The target is a type II toxin-antitoxin system PemK/MazF family toxin from Bacillaceae: MKNKRGEIWYLEINGKRRPVVIISNDNMVVELDRLVATVTSQKARNEFDVVLEDWEKAGLTKPSVVRCSKINTVHYKELLYKIGKLQEQDLERVIKTIRSYF

The starting antibody Fv, numbered sequentially along each chain, is: VH: QVQLVQSGAEVKKPGSSVKVSCKASGGTFKKGNMHWVRQAPGQGLEWMGIIFLTNGIPYYNQRFKGRVTITADESTSTAYMELSSLRSEDTAVYYCARDAYTKSNYISAAVWGQGTLVTVSS VL: DIVMTQTPLSLSVTPGQPASISCRSSQSLLSDDGISMLHWYLQKPGQSPQLLIYEASKRASGVPDRFSGSGSGTDFTLKISRVEAEDVGVYYCMQDLTMLDTFGQGTKLEIK

This is the structural model for those sequences.
């Protein structure tokens, strides 16, 4: 229902809010956990960092990067609110990069 | 190690454009990012922009937004910087610089081209 | 933009004596991975810039150990323990924490 792949949400851990993108497959039967990758406005620093082309259309306020090597499992209740959604081309790059990491 | 070889010096008139090339050899072209930096005579280094080679997305210094276009051609392992609406103040040496990856490190602007003198005169 | 301020802008040093160059940033250069995104370059007369120190304190390949970098947050220092004639040139600090990189103004090092 909610928390679909490609959506960008704020995650609260240790009292800090940080943007993440949901990367787990939507085809699972009801799942309480999501895999997420960190979103940052800091510069891409390795080949597993994806610079977003359409960050503004995705609902982000600054040029942003998905750190495809910074993956976490989070319970769906930890996802506070939706910021937006990656555009298709950026999501394809993120998923491709995640696959090459493994 | 990556080597960067730039196109030769150019003399241009005000109002025209210049396109400087930077050919990379050695290493994997897509594993680094390419910066463009200029230096006016007797002045310091001025960062112009970067292109992220994994997906071809450029970012520019706001001072140059609208006049600078940075591109790359993977098939020839060449990056380009085009500066339009040239003025005499654009007289400078233009450098390309490449980031490098090691297994555990990312090294910013690790390798520099030889520079390309662009002279803008009426 | 992150502003990088170098001091001094010019330095005249007797051969064999130490030299120290300061770089201050307008905001912290600490990355989300705890790495200082501050780098030092030397441009010798008539040459392209060359990397000396990356990530505040790591020497680039081939750089003599008389060069050292230190600092964190907003305050960084490049030190040369014993200046040699070949060290003449302009030293620049640079940050690449964000998508928009910036250089300091440069510090010209000359031999007395």
């Amino acid at each position: 229902m909610k928390n679909k792949r490609g959506e960008i949400w704020y995650l609260e851990i240790n009292g800090k809010r940080r943007p993440v993108v949901i990367i787990s497959n939507d085809n699972m039967v009801v799942e309480l956990d999501r895999l997420v990758a960190t979103v940052t406005s800091q510069k891409a620093r390795n080949e597993f960092d994806v610079v977003l082309e359409d960050w503004e259309k995705a609902g982000l306020t600054k040029p942003s990067v998905v750190r495809c090597s910074k993956i976490n499992t989070v319970h769906y209740k930890e996802l506070l609110y939706k910021i937006g959604k990656l555009q298709e081309q950026d999501l394809e790059r993120v998923i491709k990069t995640i696959r090459s990491y493994f | 190690q990556v080597q960067l070889v730039q196109s030769g010096a150019e003399v241009k008139k005000p109002g025209s454009s210049v396109k400087v090339s930077c050919k990379a050899s050695g290493g994997t072209f897509k594993k680094g990012n390419m910066h463009w930096v200029r230096q006016a005579p007797g002045q310091g280094l001025e960062w112009m922009g970067i292109i992220f080679l994994t997906n071809g997305i450029p970012y520019y210094n706001q001072r140059f937004k609208g006049r600078v276009t940075i591109t790359a051609d993977e098939s020839t392992s060449t990056a380009y910087m085009e500066l339009s609406s040239l003025r005499s103040e654009d007289t400078a040496v233009y450098y390309c610089a490449r980031d490098a990856y090691t297994k555990s490190n990312y090294i910013s602007a690790a390798v520099w081209g030889q520079g390309t003198l662009v002279t803008v005169s009426s | 933009d992150i502003v990088m301020t170098q001091t001094p802008l010019s330095l005249s040093v007797t051969p064999g004596q130490p030299a120290s160059i300061s770089c201050r940033s307008s905001q912290s250069l600490l990355s989300d991975d705890g790495i200082s995104m501050l780098h030092w370059y030397l441009q010798k007369p008539g040459q392209s810039p060359q990397l000396l120190i990356y990530e505040a304190s790591k020497r680039a390949s081939g750089v003599p150990d008389r060069f050292s970098g230190s600092g964190s947050g907003t305050d960084f220092t490049l030190k040369i323990s014993r200046v040699e004639a070949e060290d003449v040139g302009v030293y620049y600090c640079m940050q690449d924490l964000t998508m928009l990189d910036t250089f300091g103004q440069g510090t010209k090092l000359e031999i007395k």

All structures and binding effects here are predictions from modelled interfaces, not measurements.

The first candidate combines heavy-chain I50→S, F52→L and Y106→K with light-chain S31→R. F52 rests against target K43, A44 and V51, and Y106 against target R45, while the other two hardly reach the target. It ranks worse than the starting design, which remains the incumbent. No reliable pose emerges, but removing two aromatic rings may cost packing.

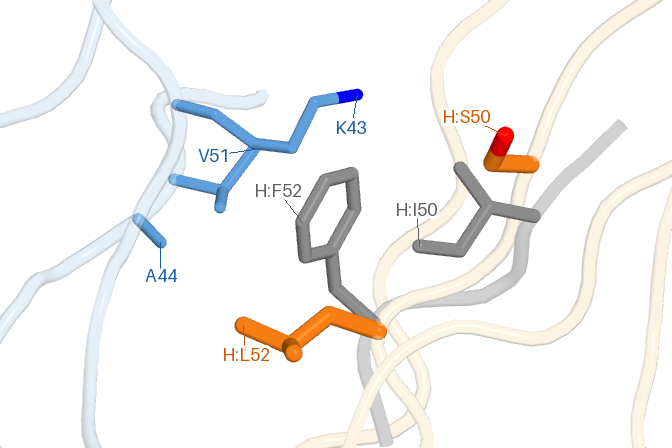
Heavy-chain F52→L and I50→S near target K43, A44 and V51, with old side chains gray, new ones orange and target residues blue. Each close-up shows one of several predicted models, with close polar atoms joined by dashes; a bond that most other predictions lack is treated as absent in the text.

Next come heavy-chain K31→V and light-chain D32→Y. K31 forms a salt bridge with target E47, while D32 pairs with target R67 and hydrogen-bonds to target T40 and Q42. The predicted effect is negative. The new geometry is uncertain, though neither replacement has the charge to keep its salt bridge.

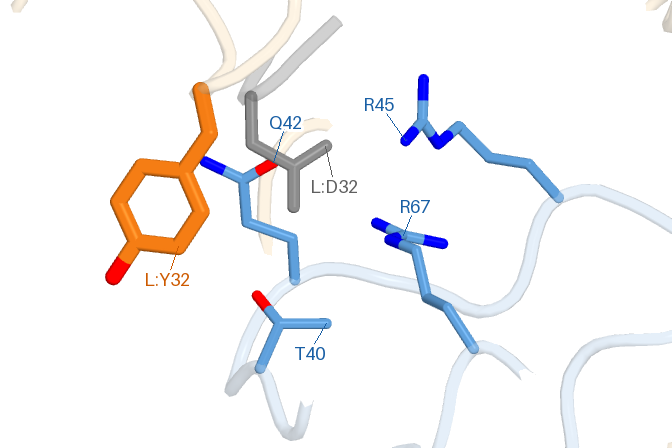
Light-chain D32→Y, overlaid on the earlier pose, with target T40, Q42, R45 and R67.

Heavy-chain Y101→T, Y106→E and S108→E accompany light-chain D32→Q. The tyrosines contact target N46 and R45 respectively, S108 grazes target K43, and D32 holds target T40, Q42 and R67. The set is predicted to be damaging. Without a dependable pose, one can only suggest that the added acids fail to repay the lost rings and salt bridge.

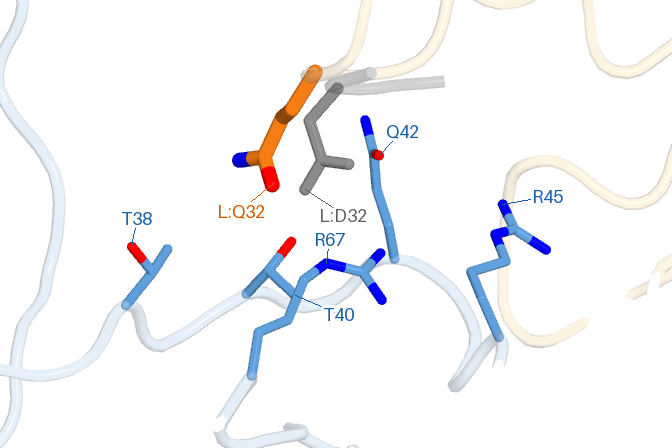
Light-chain D32→Q beside target T40, Q42, R45 and R67.

Heavy-chain I50→F and light-chain D96→S alter two neighbours of target K43, which I50 brushes and D96 engages in a salt bridge. This candidate is predicted to bind more weakly. Its placement is unresolved, and either crowding or lost charge pairing could be responsible.

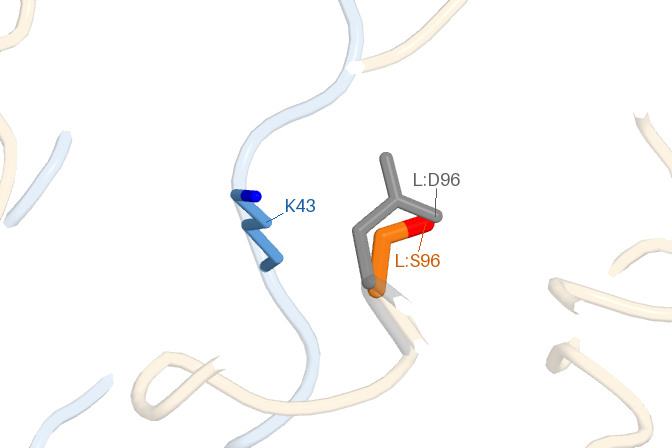
Light-chain D96→S beside target K43.

The next pair is heavy-chain N55→F and K103→D. N55 hydrogen-bonds to the backbone of target V51, whereas K103 has no lasting contact. The pair is predicted to be advantageous and becomes the incumbent. F55 lies against target V50 and R93, where a ring can cover both a valine and the hydrocarbon stretch of an arginine. That may outweigh losing the hydrogen bond and two salt bridges to target K43, although D103 could also help by reducing positive charge near a basic surface.

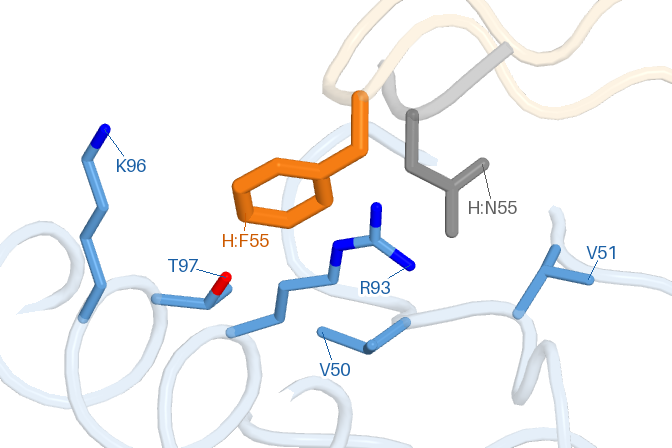
Heavy-chain N55→F among target V50, V51, R93, K96 and T97.

Heavy-chain F52→I, I57→E and S108→Y arrive with light-chain S31→Q. F52 covers target K43, A44 and V51, I57 touches target V51 and R93, and both serines make only glancing contact. The candidate ranks far worse. No trustworthy structure results, but losing a ring and putting a charge beside target V51 could spoil the hydrophobic packing.

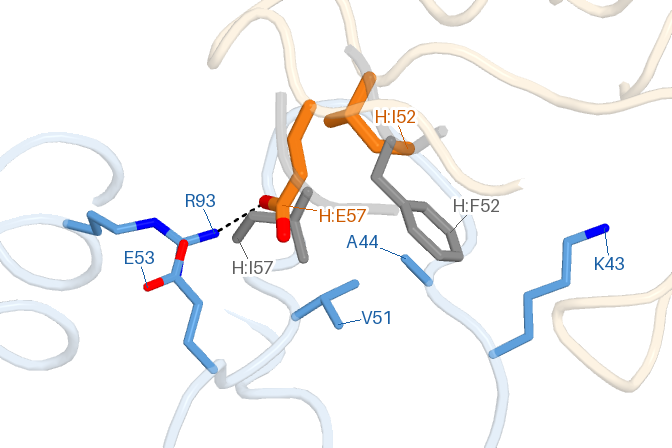
Heavy-chain I57→E and F52→I with target K43, A44, V51, E53 and R93.

Light-chain S31→Y and D32→Q change adjacent positions. S31 skims target Q42 and R45, and D32 bonds with target T40, Q42 and R67. The predicted effect is strongly negative. Y31 gains contacts with target Q42 and R67, but Q32 merely grazes target K70, and light-chain D33 loses its salt bridge to that lysine. The new contacts apparently cannot replace the polar network around D32.

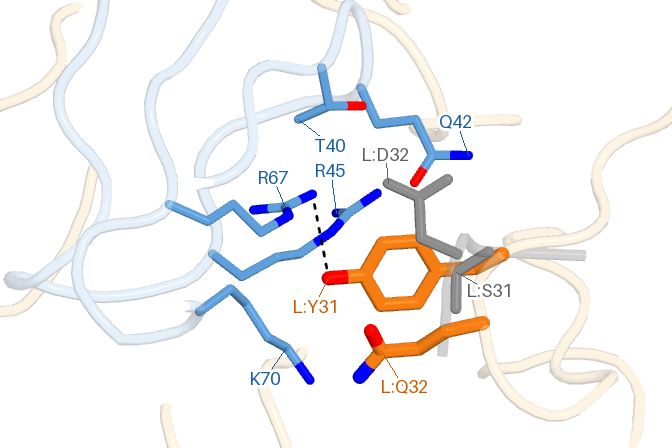
Light-chain S31→Y and D32→Q with target T40, Q42, R45, R67 and K70.

Light-chain D33→Q and T98→H follow. D33 forms salt bridges with target R45 and K70, while T98 scarcely meets target K43. This candidate is predicted to bind more tightly, and both changes carry forward. H98 hydrogen-bonds to the backbone of target S41 and leans on target Q42, jobs that suit a polar ring. Since Q33 gives up both salt bridges, histidine seems the likelier contributor, though it is not tested alone.

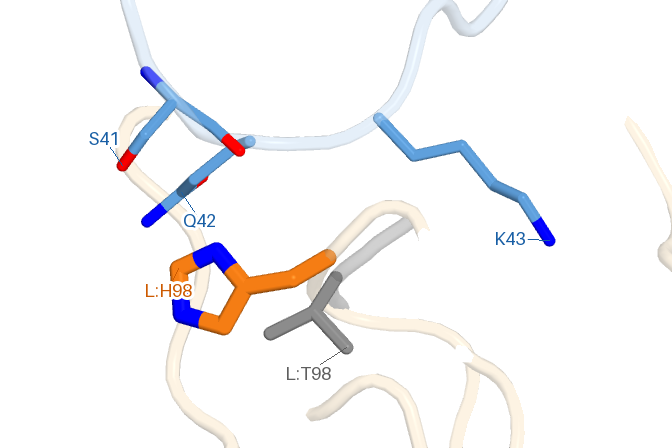
Light-chain T98→H beside target S41, Q42 and K43.

Heavy-chain F52→Y, Y59→R and Y106→P are combined with light-chain M37→V. F52 contacts target K43, A44 and V51, Y59 sits on target P63, and Y106 and M37 both meet target R45. The combination is predicted to be severely damaging. The pose is uncertain, but several packing residues change at once, and proline may distort its loop.

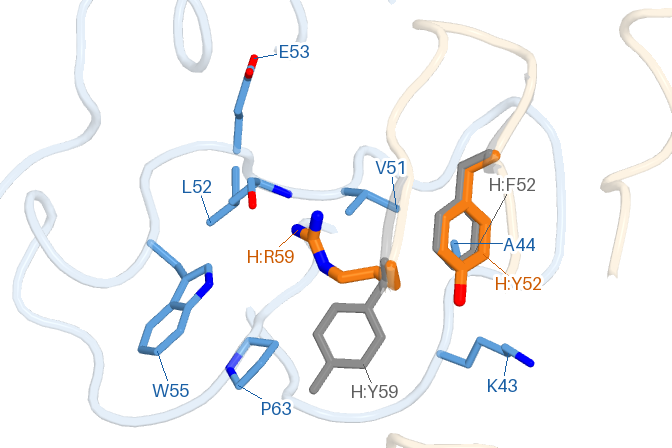
Heavy-chain F52→Y and Y59→R, overlaid on the earlier pose, near target K43, A44, V51 and P63.

Heavy-chain T54→L and G56→D replace a threonine that grazes target E47 and a glycine with no steady partner. The candidate ranks far worse. L54 packs against target E47, and D56 finds no partner. These contacts do not explain the drop, though the loop may need glycine's flexibility.

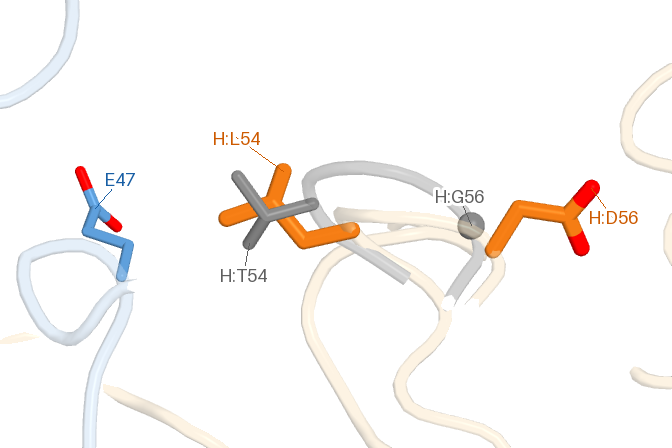
Heavy-chain T54→L and G56→D near target E47.

Light-chain S31→D comes with the reversion Q33→D. The old residues lightly touch target Q42 and K70 respectively. The pair is predicted to be tolerated, ranking about level with the incumbent, which stays. D33 regains its salt bridge to target K70, D31 remains peripheral, and light-chain D32 switches from target R67 to R18. Gains and losses may simply cancel.

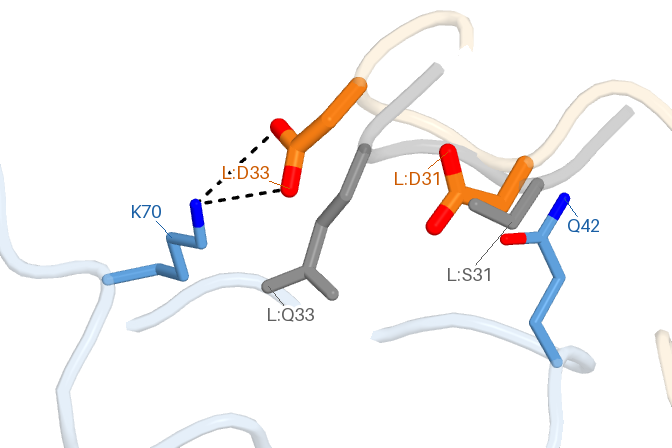
Light-chain Q33→D and S31→D with target Q42 and K70.

Heavy-chain F52→I is now paired with light-chain D96→S. F52 lies across target K43, A44 and V51, and D96 currently pairs with target R45. The candidate is predicted to bind much more weakly. It cannot be placed reliably. Each change has already appeared in a losing set, so the missing ring, the missing charge or both may matter.

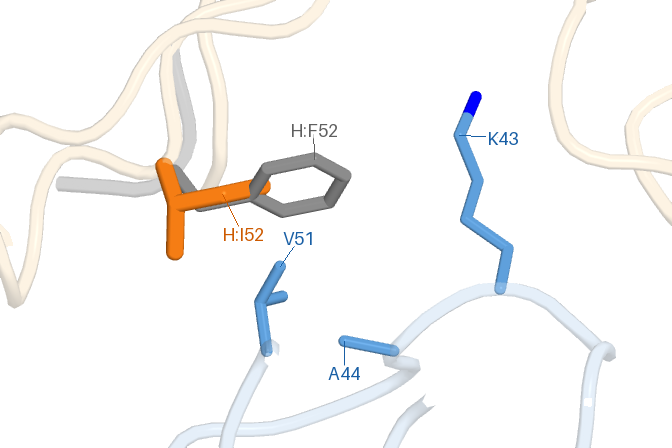
Heavy-chain F52→I, overlaid on the earlier pose, with target K43, A44 and V51.

Heavy-chain T54→L joins light-chain S31→D, Q33→D and K58→N. The first three old residues brush target E47, Q42 and K70 respectively, and K58 has no stable contact. The candidate ranks better and becomes the incumbent. D33 pairs with target K70, heavy-chain Y101 hydrogen-bonds to target E47, and heavy-chain Y106 gains a backbone hydrogen bond with target R45. A more negative light chain may suit this basic region. Because the two aspartates alone were neutral, L54 or N58 probably contributes, despite little direct contact. Leucine's presence here also points to G56→D as the earlier liability.

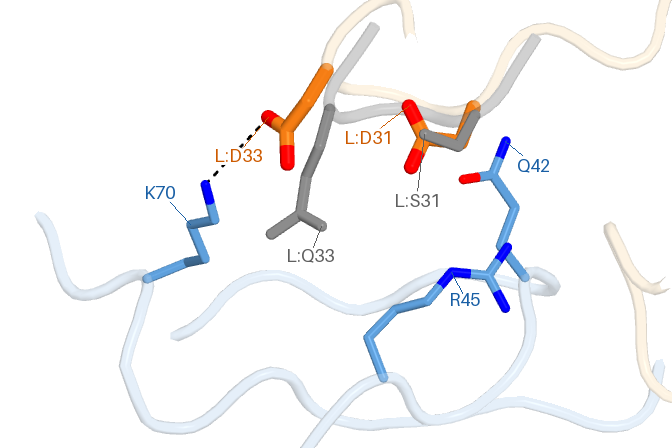
Light-chain S31→D and Q33→D with target Q42, R45 and K70.

Light-chain M37→E and M99→W replace methionines, the first touching target R45 and the second target V51 and P63. The predicted effect is strongly negative. No convincing pose is found. Tryptophan may be too bulky, or glutamate a poor substitute for flexible nonpolar packing.

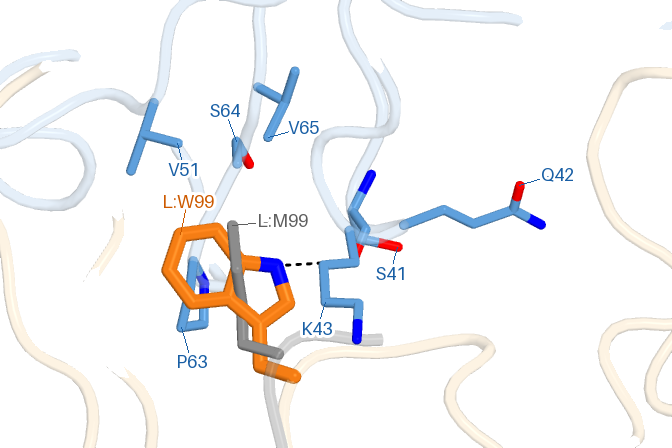
Light-chain M99→W near target Q42, K43, V51 and P63.

Heavy-chain I57→L is tried with light-chain D96→M. I57 rests on target V51 and E53, while D96 now only skirts target K43 and R45. The candidate ranks worse. L57 keeps the same partners, but heavy-chain Y106 loses hydrogen bonds to the backbone of target R45 and N46, suggesting an indirect cost.

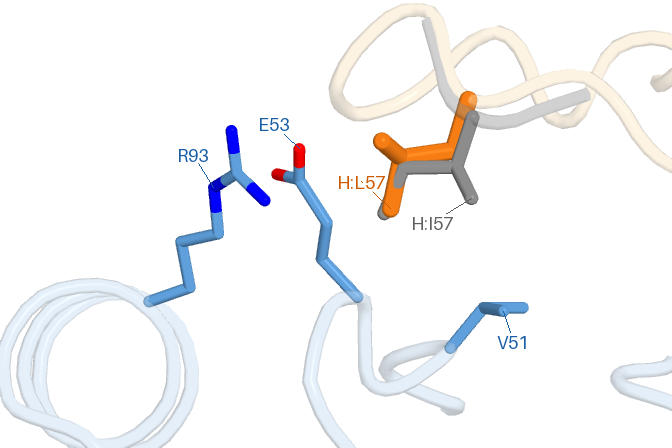
Heavy-chain I57→L with target V51, E53 and R93.

Heavy-chain S104→F and light-chain D96→L alter two marginal contacts, S104 with target R45, N46 and E47, and D96 with target K43 and R45. They are predicted to be highly damaging. The arrangement is unclear, but larger hydrophobic groups plausibly fit poorly beside this charged loop.

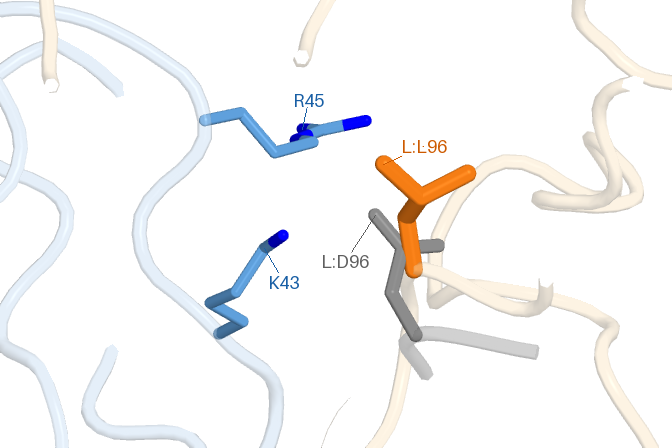
Light-chain D96→L near target K43 and R45.

Heavy-chain L54→I accompanies light-chain D101→I. L54 grazes target E47 and D49, and D101 forms a salt bridge with target K43. The candidate is predicted to bind far more weakly. I54 packs against target E47 and I101 against target K43, while heavy-chain Y101 and Y106 lose hydrogen bonds. Removing the lysine's acidic partner is a likely cost, even though heavy-chain D99 steps in to pair with it.

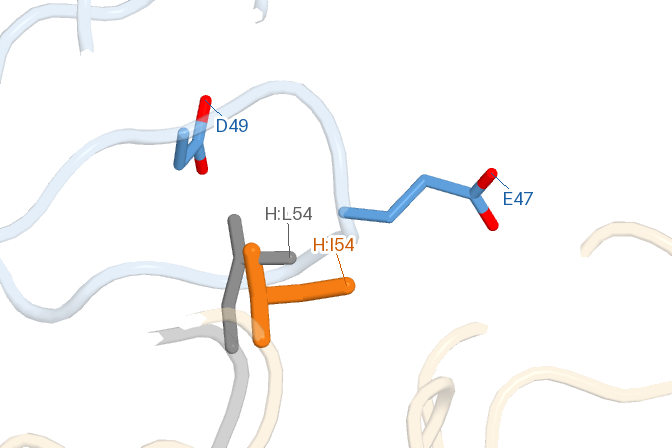
Heavy-chain L54→I beside target E47 and D49.

Heavy-chain Y59→V and S104→N replace the ring on target P63 and the serine bordering target R45, N46 and E47. The predicted effect is negative. Neither new residue keeps a steady contact, and heavy-chain Y101 and Y106 again lose hydrogen bonds. Valine is probably too short to reach the proline, and asparagine may shift its own loop.

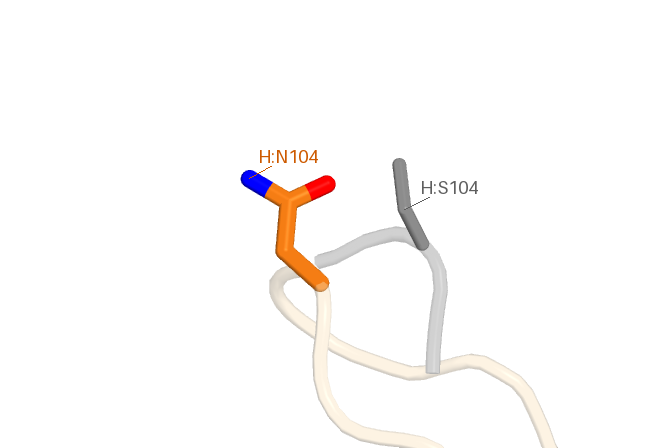
Heavy-chain S104→N, with the old binder overlaid on the new pose and no target residue near enough to draw.

The best design carries heavy-chain T54→L, N55→F and K103→D and light-chain S31→D, K58→N and T98→H, with light-chain D33 restored. It ranks far better than the start, and its predicted interface is moderately confident: VH: QVQLVQSGAEVKKPGSSVKVSCKASGGTFKKGNMHWVRQAPGQGLEWMGIIFLLFGIPYYNQRFKGRVTITADESTSTAYMELSSLRSEDTAVYYCARDAYTDSNYISAAVWGQGTLVTVSS VL: DIVMTQTPLSLSVTPGQPASISCRSSQSLLDDDGISMLHWYLQKPGQSPQLLIYEASNRASGVPDRFSGSGSGTDFTLKISRVEAEDVGVYYCMQDLHMLDTFGQGTKLEIK

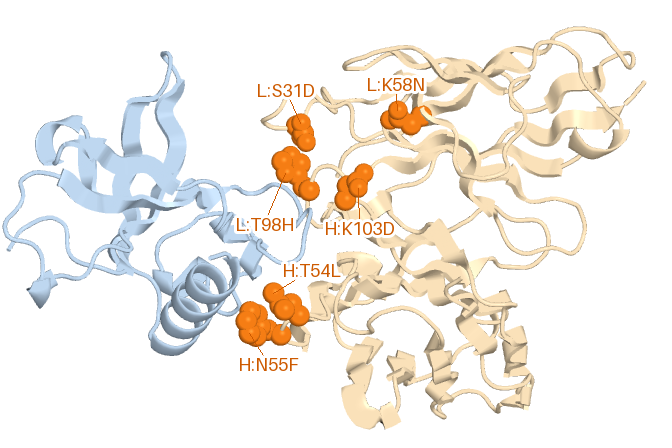
The final complex, with the target pale blue, the binder pale orange and changed side chains as orange spheres.

The predictions favor polar partners along the target stretch from T40 to E47. Light-chain D32 hydrogen-bonds to target T40 and Q42, light-chain H98 reaches the backbone of target S41, and light-chain D101 balances target K43. Heavy-chain K31 and Y101 engage target E47, while heavy-chain Y106 and light-chain L97 bond to the loop's backbone. Light-chain D33 pairs with target K70 but appears more dispensable.

Around target V50, V51 and P63, they favor aromatic and nonpolar side chains: heavy-chain F52, F55, I57 and Y59, and light-chain M99. They disfavor replacing the contacting rings, removing the acids at light-chain 32, 96 and 101, and enlarging heavy-chain G56 or S104. Because every candidate carries several changes, these preferences for individual positions remain inferences.